# Fitting a minibinder to an MmcQ/YjbR family protein

The surface this binder covers runs across helices, loops and strands of an MmcQ/YjbR family DNA-binding protein from Actinomadura. It mixes greasy and aromatic side chains with charged and polar ones, and the 81-residue minibinder meets it with a sheet and its connecting loops. However believable they look, all the structures and binding effects here are computed, not measured.

Target sequence: MTTDAQHHPTQTMTTPQGGQVEIDVLLVPVITELWRLGYATLRSCQNGGESTLAGTTGAPKADIQRLAAYNQGKAWVTIREEDGPRLLAAVDALNPDFEWRSHQARTPGWVSITIPTDRLDDAAVLLRQLR

Starting binder: MKKTLEDVLKVVEDSGVFTLVKESEYFLPPAIYESYLYKTKDGRELAVFKEDETILAFFEDQFSIGTAEEVIEFIKKVAKQ

Predicted structure:
Amino acid sequence: MTTDAQHHPTQTMTTPQGGQVEIDVLLVPVITELWRLGYATLRSCQNGGESTLAGTTGAPKADIQRLAAYNQGKAWVTIREEDGPRLLAAVDALNPDFEWRSHQARTPGWVSITIPTDRLDDAAVLLRQLR
Amino acid sequence: MKKTLEDVLKVVEDSGVFTLVKESEYFLPPAIYESYLYKTKDGRELAVFKEDETILAFFEDQFSIGTAEEVIEFIKKVAKQ
């Protein structure tokens, strides 16, 4: 277990359904708005490069290093697959130049949405305009 | 009309420079990757990945990330090195 690889603080948040989760502090504004809008979330990280380095079994070490560099500075959050198109369409309608990307997640029925880490506050502002 | 991963791999193989060594699929947060590792005769590695609709290729300290068409041009470039 590589728990000593964590480089950023977390905040404990209570979900709308009463569960408790640790959320990276830079993601808190985005997660708050997603929950307000009724999106369930599963996992998240404010820096995908750290996630890639930390989360590995079975992949070659050189591949891990290549992909960690690629994922550096990309925050991600998993939401339900059926919610993905609705969220992306709503955000695009407000700001078509804000590039949110979606990816297959490990768990069937979920997708990962990536957002540049340095754009997380802007993403929260966009989400606040919905509903 | 739109190029795919299959087209990229065909260009790699048709170059005559790279031999497939390993094909894998794995999860590395935040995504699932299909991974194709090739080597030249002198042992230099070309790594090709598919992340959903994005294709990534790495050769030594060079890389290309984007569409199949963009990566195909990269493959042609590095095959001459």
């Amino acid at each position: 277990m590589t728990t000593d690889a964590q480089h950023h603080p977390t905040q404990t948040m209570t979900t709308p359904q009463g569960g408790q989760v640790e959320i990276d502090v830079l993601l808190v504004p985005v997660i708050t708005e997603l929950w307000r809008l009724g999106y369930a979330t599963l996992r998240s990280c404010q820096n995908g490069g750290e996630s890639t380095l930390a989360g590995t079994t079975g992949a070659p070490k050189a591949d891990i290093q290549r992909l960690a560099a690629y994922n550096q500075g990309k925050a991600w959050v998993t939401i339900r697959e059926e919610d993905g198109p609705r969220l992306l369409a709503a955000v695009d309608a407000l700001n078509p130049d804000f590039e949110w990307r979606s990816h297959q997640a490990r768990t069937p029925g979920w997708v990962s949405i990536t957002i540049p880490t340095d754009r997380l506050d802007d993403a929260a502002v966009l989400l606040r305009q919905l509903r | 009309m739109k190029k795919t991963l299959e087209d990229v791999l065909k260009v790699v193989e048709d170059s005559g420079v790279f031999t497939l060594v390993k094909e894998s699929e794995y999860f590395l947060p935040p995504a699932i990757y299909e991974s194709y590792l090739y080597k030249t005769k002198d042992g230099r590695e070309l790594a090709v990945f598919k992340e959903d609709e994005t294709i990534l290729a790495f050769f030594e300290d060079q890389f290309s990330i984007g569409t199949a068409e963009e990566v195909i041009e990269f493959i042609k470039k590095v095959a001459k090195q």

Every change is made in the binder, and each variant is built on and compared with the running best, initially the starting design.

## 1. P29Y, E51A and L56M

Would P29Y, E51A and L56M together be a step backward? Yes, predicted binding worsens greatly. Binder Pro29 lies against the target's Ser51 and Trp76, while Glu51 and Leu56 both meet the target's Tyr70. The variant has no reliable modelled placement, so we cannot tell which change does the harm.

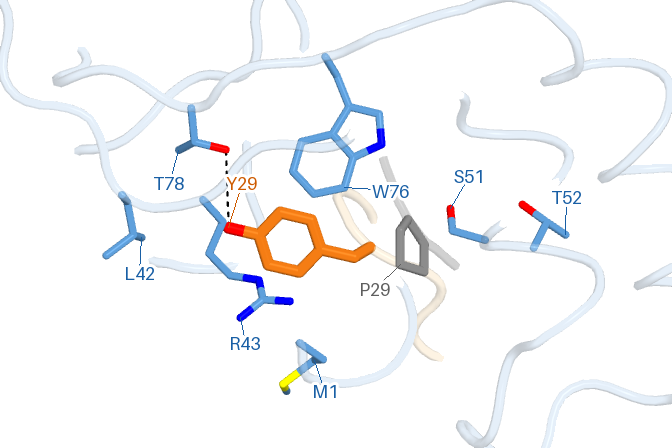
P29Y near target Ser51, Thr52 and Trp76, with the old side chain gray, the new one orange and target residues blue. These views use one predicted model apiece and draw its polar contacts as dashes; only those that persist from model to model count as bonds in the text.

## 2. D52L

Does D52L strengthen or weaken the complex? It is predicted to weaken it. In a binder loop, Asp52 hydrogen-bonds to the target's His103 and the backbone of Gln104. Leucine's side chain can do neither and only grazes target Ser102, suggesting that this spot needs a polar partner.

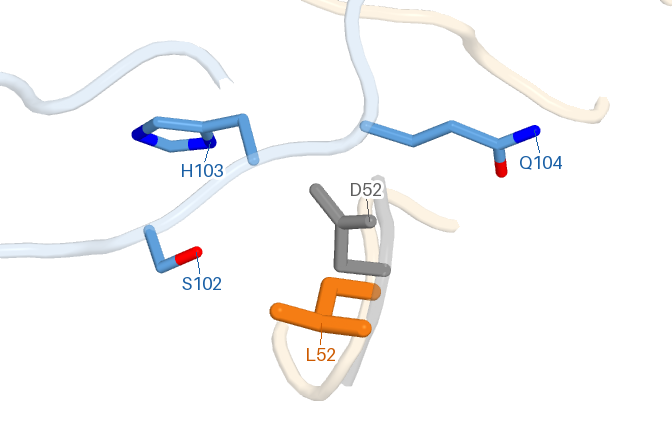
D52L beside target Ser102, His103 and Gln104.

## 3. L28Y, I32H and Y33W

How would you characterise the effect of L28Y, I32H and Y33W? Very unfavourable: computed binding suffers badly. Originally, binder Leu28 nestles among target Thr52, Ala59 and Ile64, Ile32 touches target Ala105, and Tyr33 meets target Leu67 and Asn71. Larger rings might crowd these places, but no trustworthy complex emerges to show it.

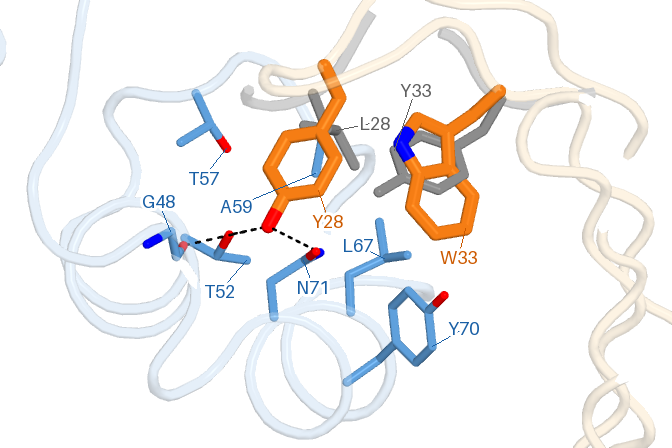
L28Y and Y33W near target Thr52, Ala59, Leu67 and Asn71.

## 4. F49Y

Would F49Y set the binder back? No, the prediction is a step forward. On the binder's third strand, Phe49 rests against the target's helical Asp63, Arg66 and Leu67. Tyrosine keeps the ring on Leu67 and adds hydrogen bonds to Asp63 and Arg66. Its hydroxyl, able to donate and accept, probably suits these opposite charges. This variant becomes the running best.

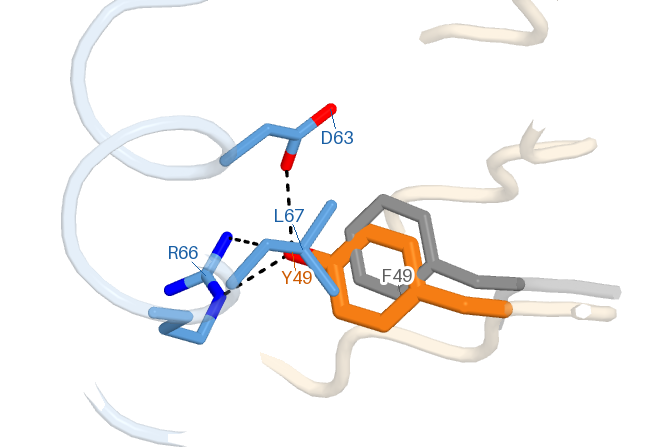
F49Y beside target Asp63, Arg66 and Leu67.

## 5. F27D

Is the complex stronger or weaker with F27D? Neither, by the prediction. Phe27, on the binder's first strand, covers target Ala105 and Arg106. Aspartate touches only Arg106, forming no salt bridge despite its charge. The phenyl ring seems dispensable, but the change offers no gain and is left behind.

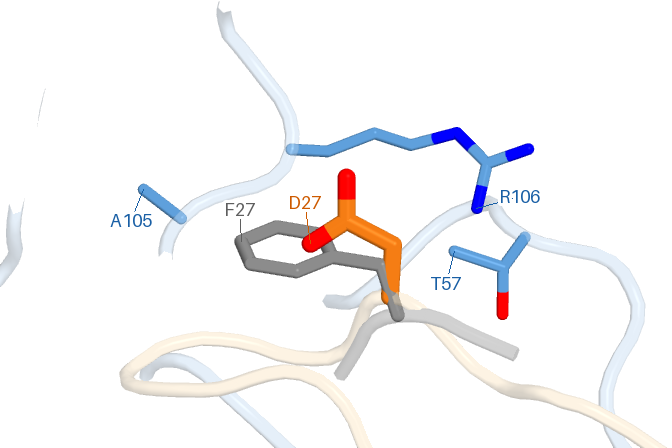
F27D near target Ala105 and Arg106.

## 6. F27W, P30F and I32Y

What effect do F27W, P30F and I32Y have? A favourable one: predicted binding improves. Binder Trp27 extends its position's reach to target Gln104, which Tyr32 only brushes. In the binder's loop, Phe30 keeps proline's contacts with target Trp76 and Thr114 and its backbone hydrogen bond to Ser112, while adding Gly48, Ser51 and Asn71. Broader aromatic coverage may explain the gain, though no single change can claim it. All three enter the running best.

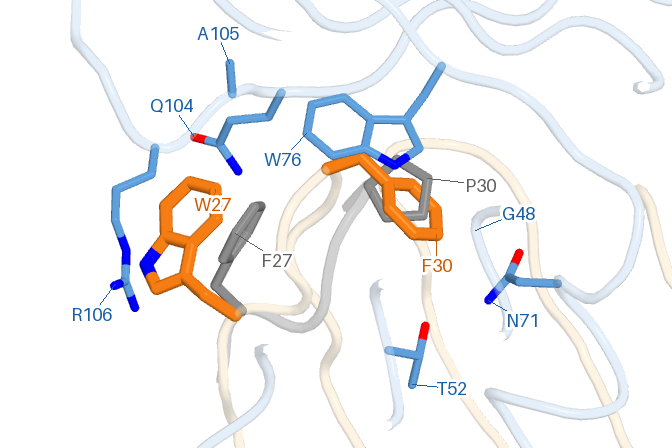
P30F and F27W near target Gly48, Asn71, Trp76, Gln104, Ala105 and Arg106.

## 7. F30E

Would F30E be a step backward? Yes, modelled binding worsens. Glutamate finds a salt bridge with target Arg43 and still touches Trp76, but gives up phenylalanine's other contacts, including the backbone bond to Ser112. An ion pair apparently cannot repay the loss of a well-seated ring.

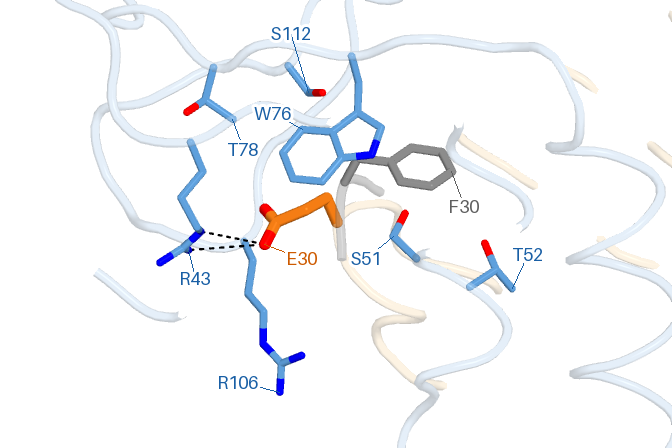
F30E near target Arg43, Trp76 and Ser112.

## 8. I65Y

Does I65Y strengthen or weaken the complex? It is predicted to do neither. On the binder's fifth strand, both residues lean against target Tyr70. The larger side chain finds no new partner, so isoleucine appears sufficient, and it stays.

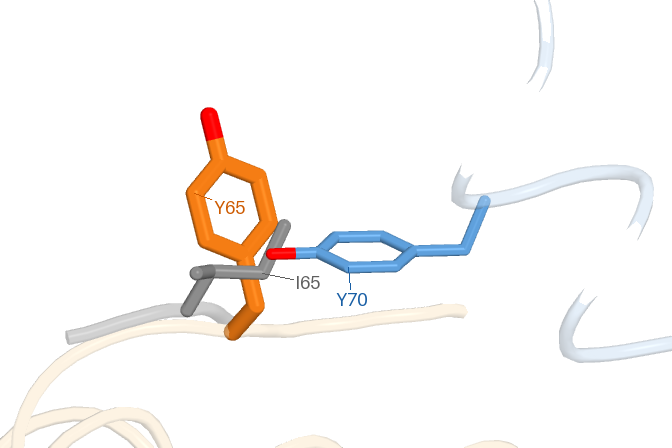
I65Y beside target Tyr70.

## 9. Y26L, Y33K and F58M

How should we describe the effect of Y26L, Y33K and F58M? Strongly unfavourable for predicted binding. Binder Tyr26 hydrogen-bonds to target Asp63, Tyr33 does so to Asn71, and Phe58 lies on the target's Arg66 and Tyr70. Removing all three rings may strip too much from the helical face, but the variant's placement is too uncertain to apportion blame.

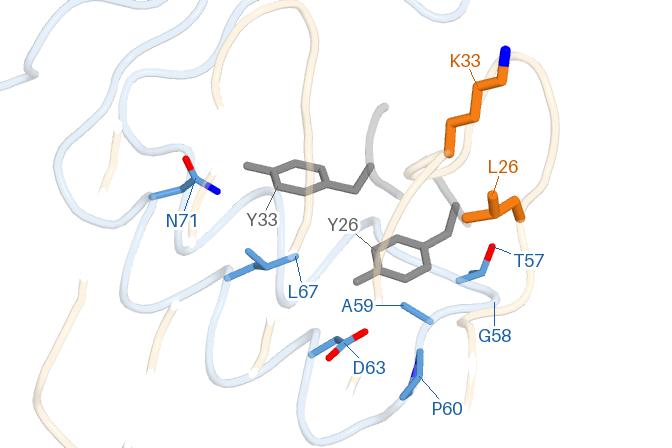
Y26L and Y33K, laid onto the earlier design's pose, near target Asp63, Leu67 and Asn71.

## 10. Y33M

Would Y33M cost the binder ground? No, in the prediction it is more like standing still. On the binder's second strand, methionine preserves tyrosine's contact with target Leu67 but drops the hydrogen bond to Asn71. That bond seems expendable when a greasy side chain remains. The running best keeps Tyr33.

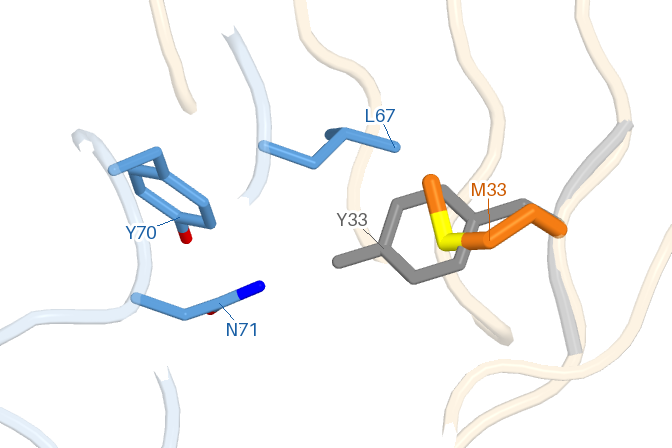
Y33M near target Leu67, Tyr70 and Asn71.

## 11. D52E

Does D52E tighten or loosen the complex? It is expected to tighten it. Glutamate retains the hydrogen bond to the target's Gln104 backbone and still lies against His103, whose hydrogen bond passes from binder position 52 to Glu51. Unlike leucine, it keeps the carboxylate, and its extra length may let the neighbouring acids share this site more comfortably. The change joins the running best.

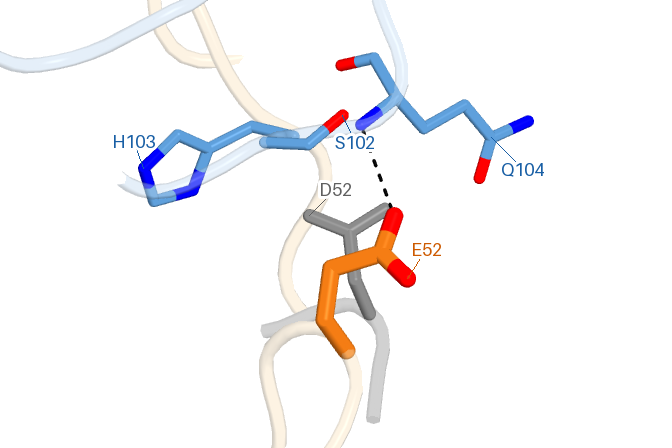
D52E beside target Ser102, His103 and Gln104.

## 12. F30H

What does F30H do for binding? The computed effect is unfavourable. Histidine holds on to target Trp76 and the backbone bond to Ser112, and gains a hydrogen bond to Asn71, but loses Gly48, Ser51 and Thr114. As with glutamate, a polar interaction seems a poor trade for phenylalanine's wider coverage.

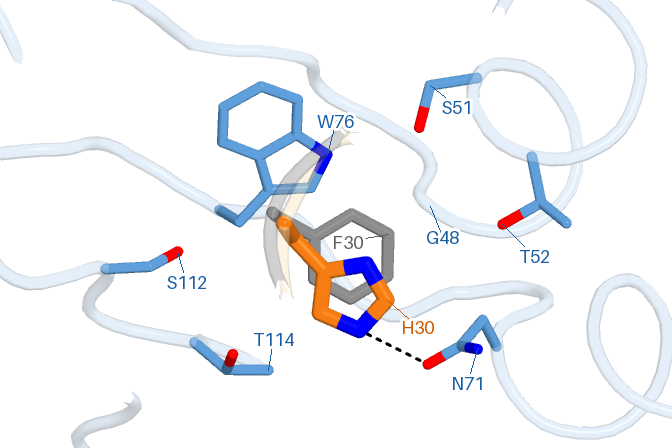
F30H among target Gly48, Ser51, Asn71, Trp76, Ser112 and Thr114.

## 13. E45Q

Would E45Q be a step backward? No, predicted binding stays about level. On the binder's third strand, glutamate's salt bridge with target Arg66 becomes a hydrogen bond from glutamine. A neutral partner appears adequate here, but with nothing gained, Glu45 remains.

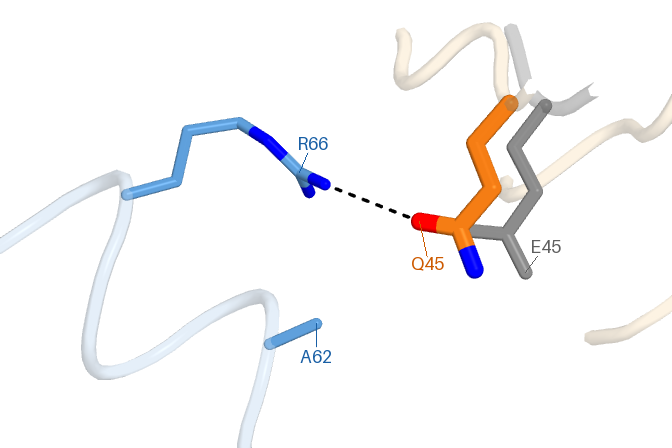
E45Q near target Ala62 and Arg66.

## 14. S24Y, L28Y and Y49H

Do S24Y, L28Y and Y49H strengthen or weaken the complex? They weaken it greatly in the model. Binder Tyr24 settles on target Pro60, which serine hardly reached, and Tyr28 trades contact with target Leu67 for a hydrogen bond to Thr56. Binder His49 still bonds to target Asp63 but loses Arg66. Those losses may outweigh the gains, although the changes cannot be judged separately.

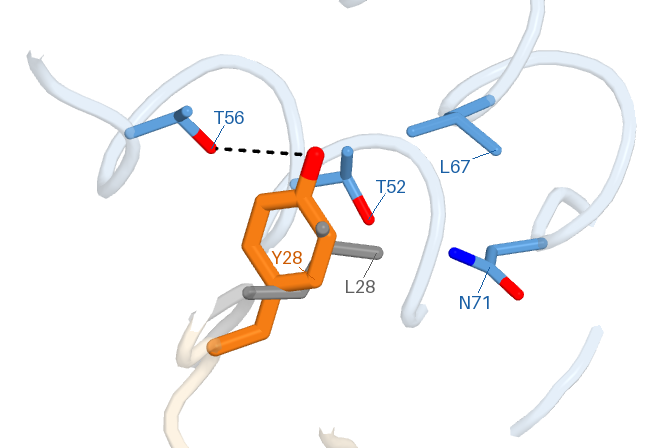
L28Y near target Thr52, Thr56, Leu67 and Asn71.

## 15. E51S

How would you characterise E51S? Highly unfavourable: predicted binding falls sharply. Glu51, on the binder's third strand, both lies against target His103 and hydrogen-bonds to it, whereas serine scarcely reaches it. Binder Ser35 also loses its bond to target Asp63, hinting that a short side chain here unsettles the wider interface.

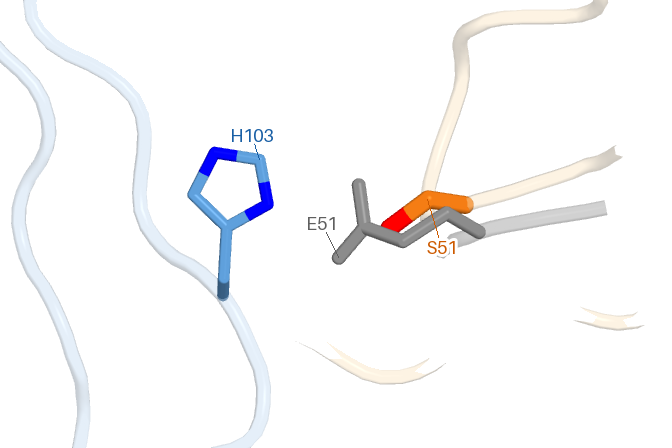
E51S beside target His103.

## 16. Y26F, L28M and A31V

Would Y26F, L28M and A31V move the design backward? Yes, modelled binding worsens greatly. Binder Phe26 keeps tyrosine's packing but cannot hydrogen-bond to target Asp63. Binder Met28 exchanges target Leu67 for Thr57, and Val31 presses closer to target His103, which loses its bond to binder Glu51. The missing hydrogen bonds are plausible causes, but no one change is isolated.

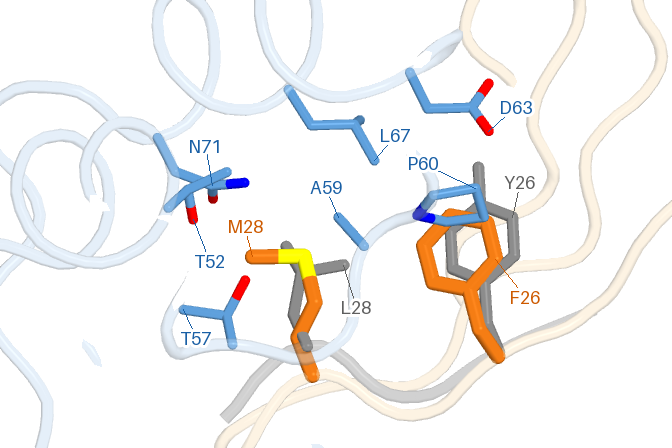
Y26F and L28M near target Thr52, Thr57, Pro60, Asp63 and Leu67.

## 17. A31E, Y33W and L56F

Is the complex stronger or weaker with A31E, Y33W and L56F? Far weaker, by the prediction. Binder Ala31 skims target His103 and Gln104, Tyr33 sits on target Leu67, and Leu56 meets target Tyr70. Each replacement is bulkier, so crowding is possible, but without a dependable bound structure the cause stays open.

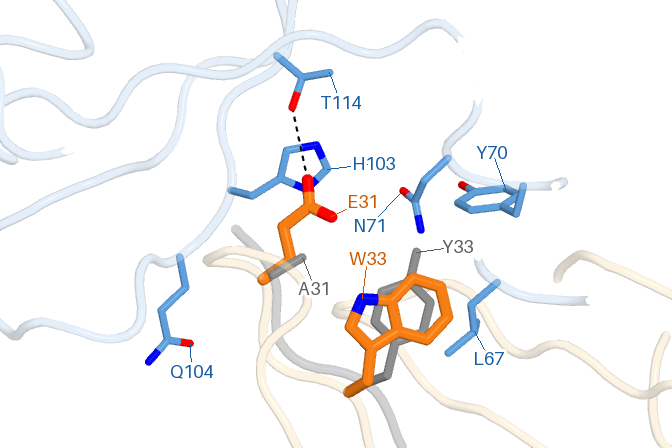
Y33W and A31E near target Leu67, Asn71, His103 and Gln104.

## 18. E51D

What is the effect of E51D? Unfavourable: computed binding suffers, though less than with serine. Aspartate keeps the hydrogen bond to target His103 but no longer lies against it, and binder Ser35 again loses target Asp63. Together, the two replacements suggest that both glutamate's carboxylate and its length matter.

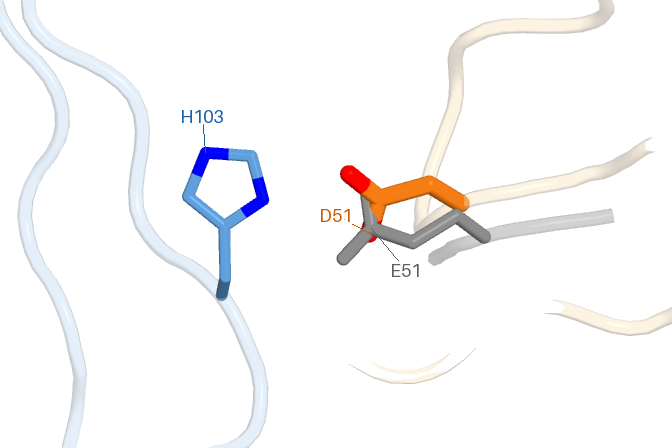
E51D beside target His103.

## What this target wants from a binder

The overall best is variant 11, carrying F27W, P30F, I32Y, F49Y and D52E. It has a confidently modelled interface and is predicted to bind far better than the start.

Final binder: MKKTLEDVLKVVEDSGVFTLVKESEYWLPFAYYESYLYKTKDGRELAVYKEEETILAFFEDQFSIGTAEEVIEFIKKVAKQ

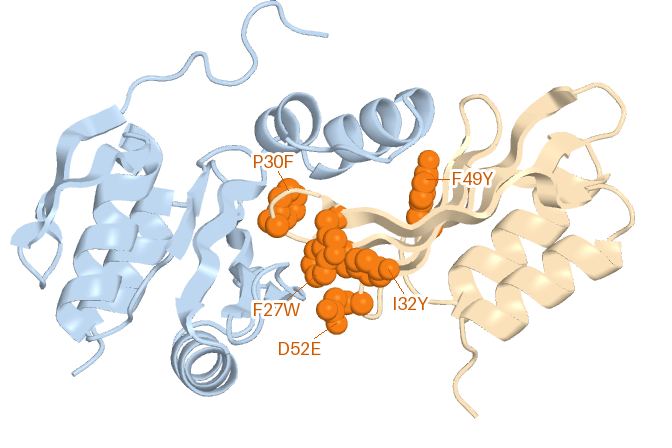
The whole final complex, with the target pale blue, the binder pale orange and side chains that differ from the start as orange spheres.

The predictions favor a large nonpolar ring at binder position 30, beside target Trp76, and a tyrosine at 49 that bonds to target Asp63 and Arg66 while covering Leu67. They favor glutamates at binder positions 51 and 52, long enough to lie against target His103 while bonding to it and to the Gln104 backbone, respectively. Binder Tyr26 and Leu28 also sit on the helical face, though their replacements are tested only in combination.

There is more latitude elsewhere in the binder: methionine serves at 33, glutamine at 45 and tyrosine at 65, and aspartate matches phenylalanine at 27. The predictions argue against glutamate or histidine at 30, shortening 51, and leucine at 52. They also counsel caution with combinations that enlarge or remove several interface side chains at once.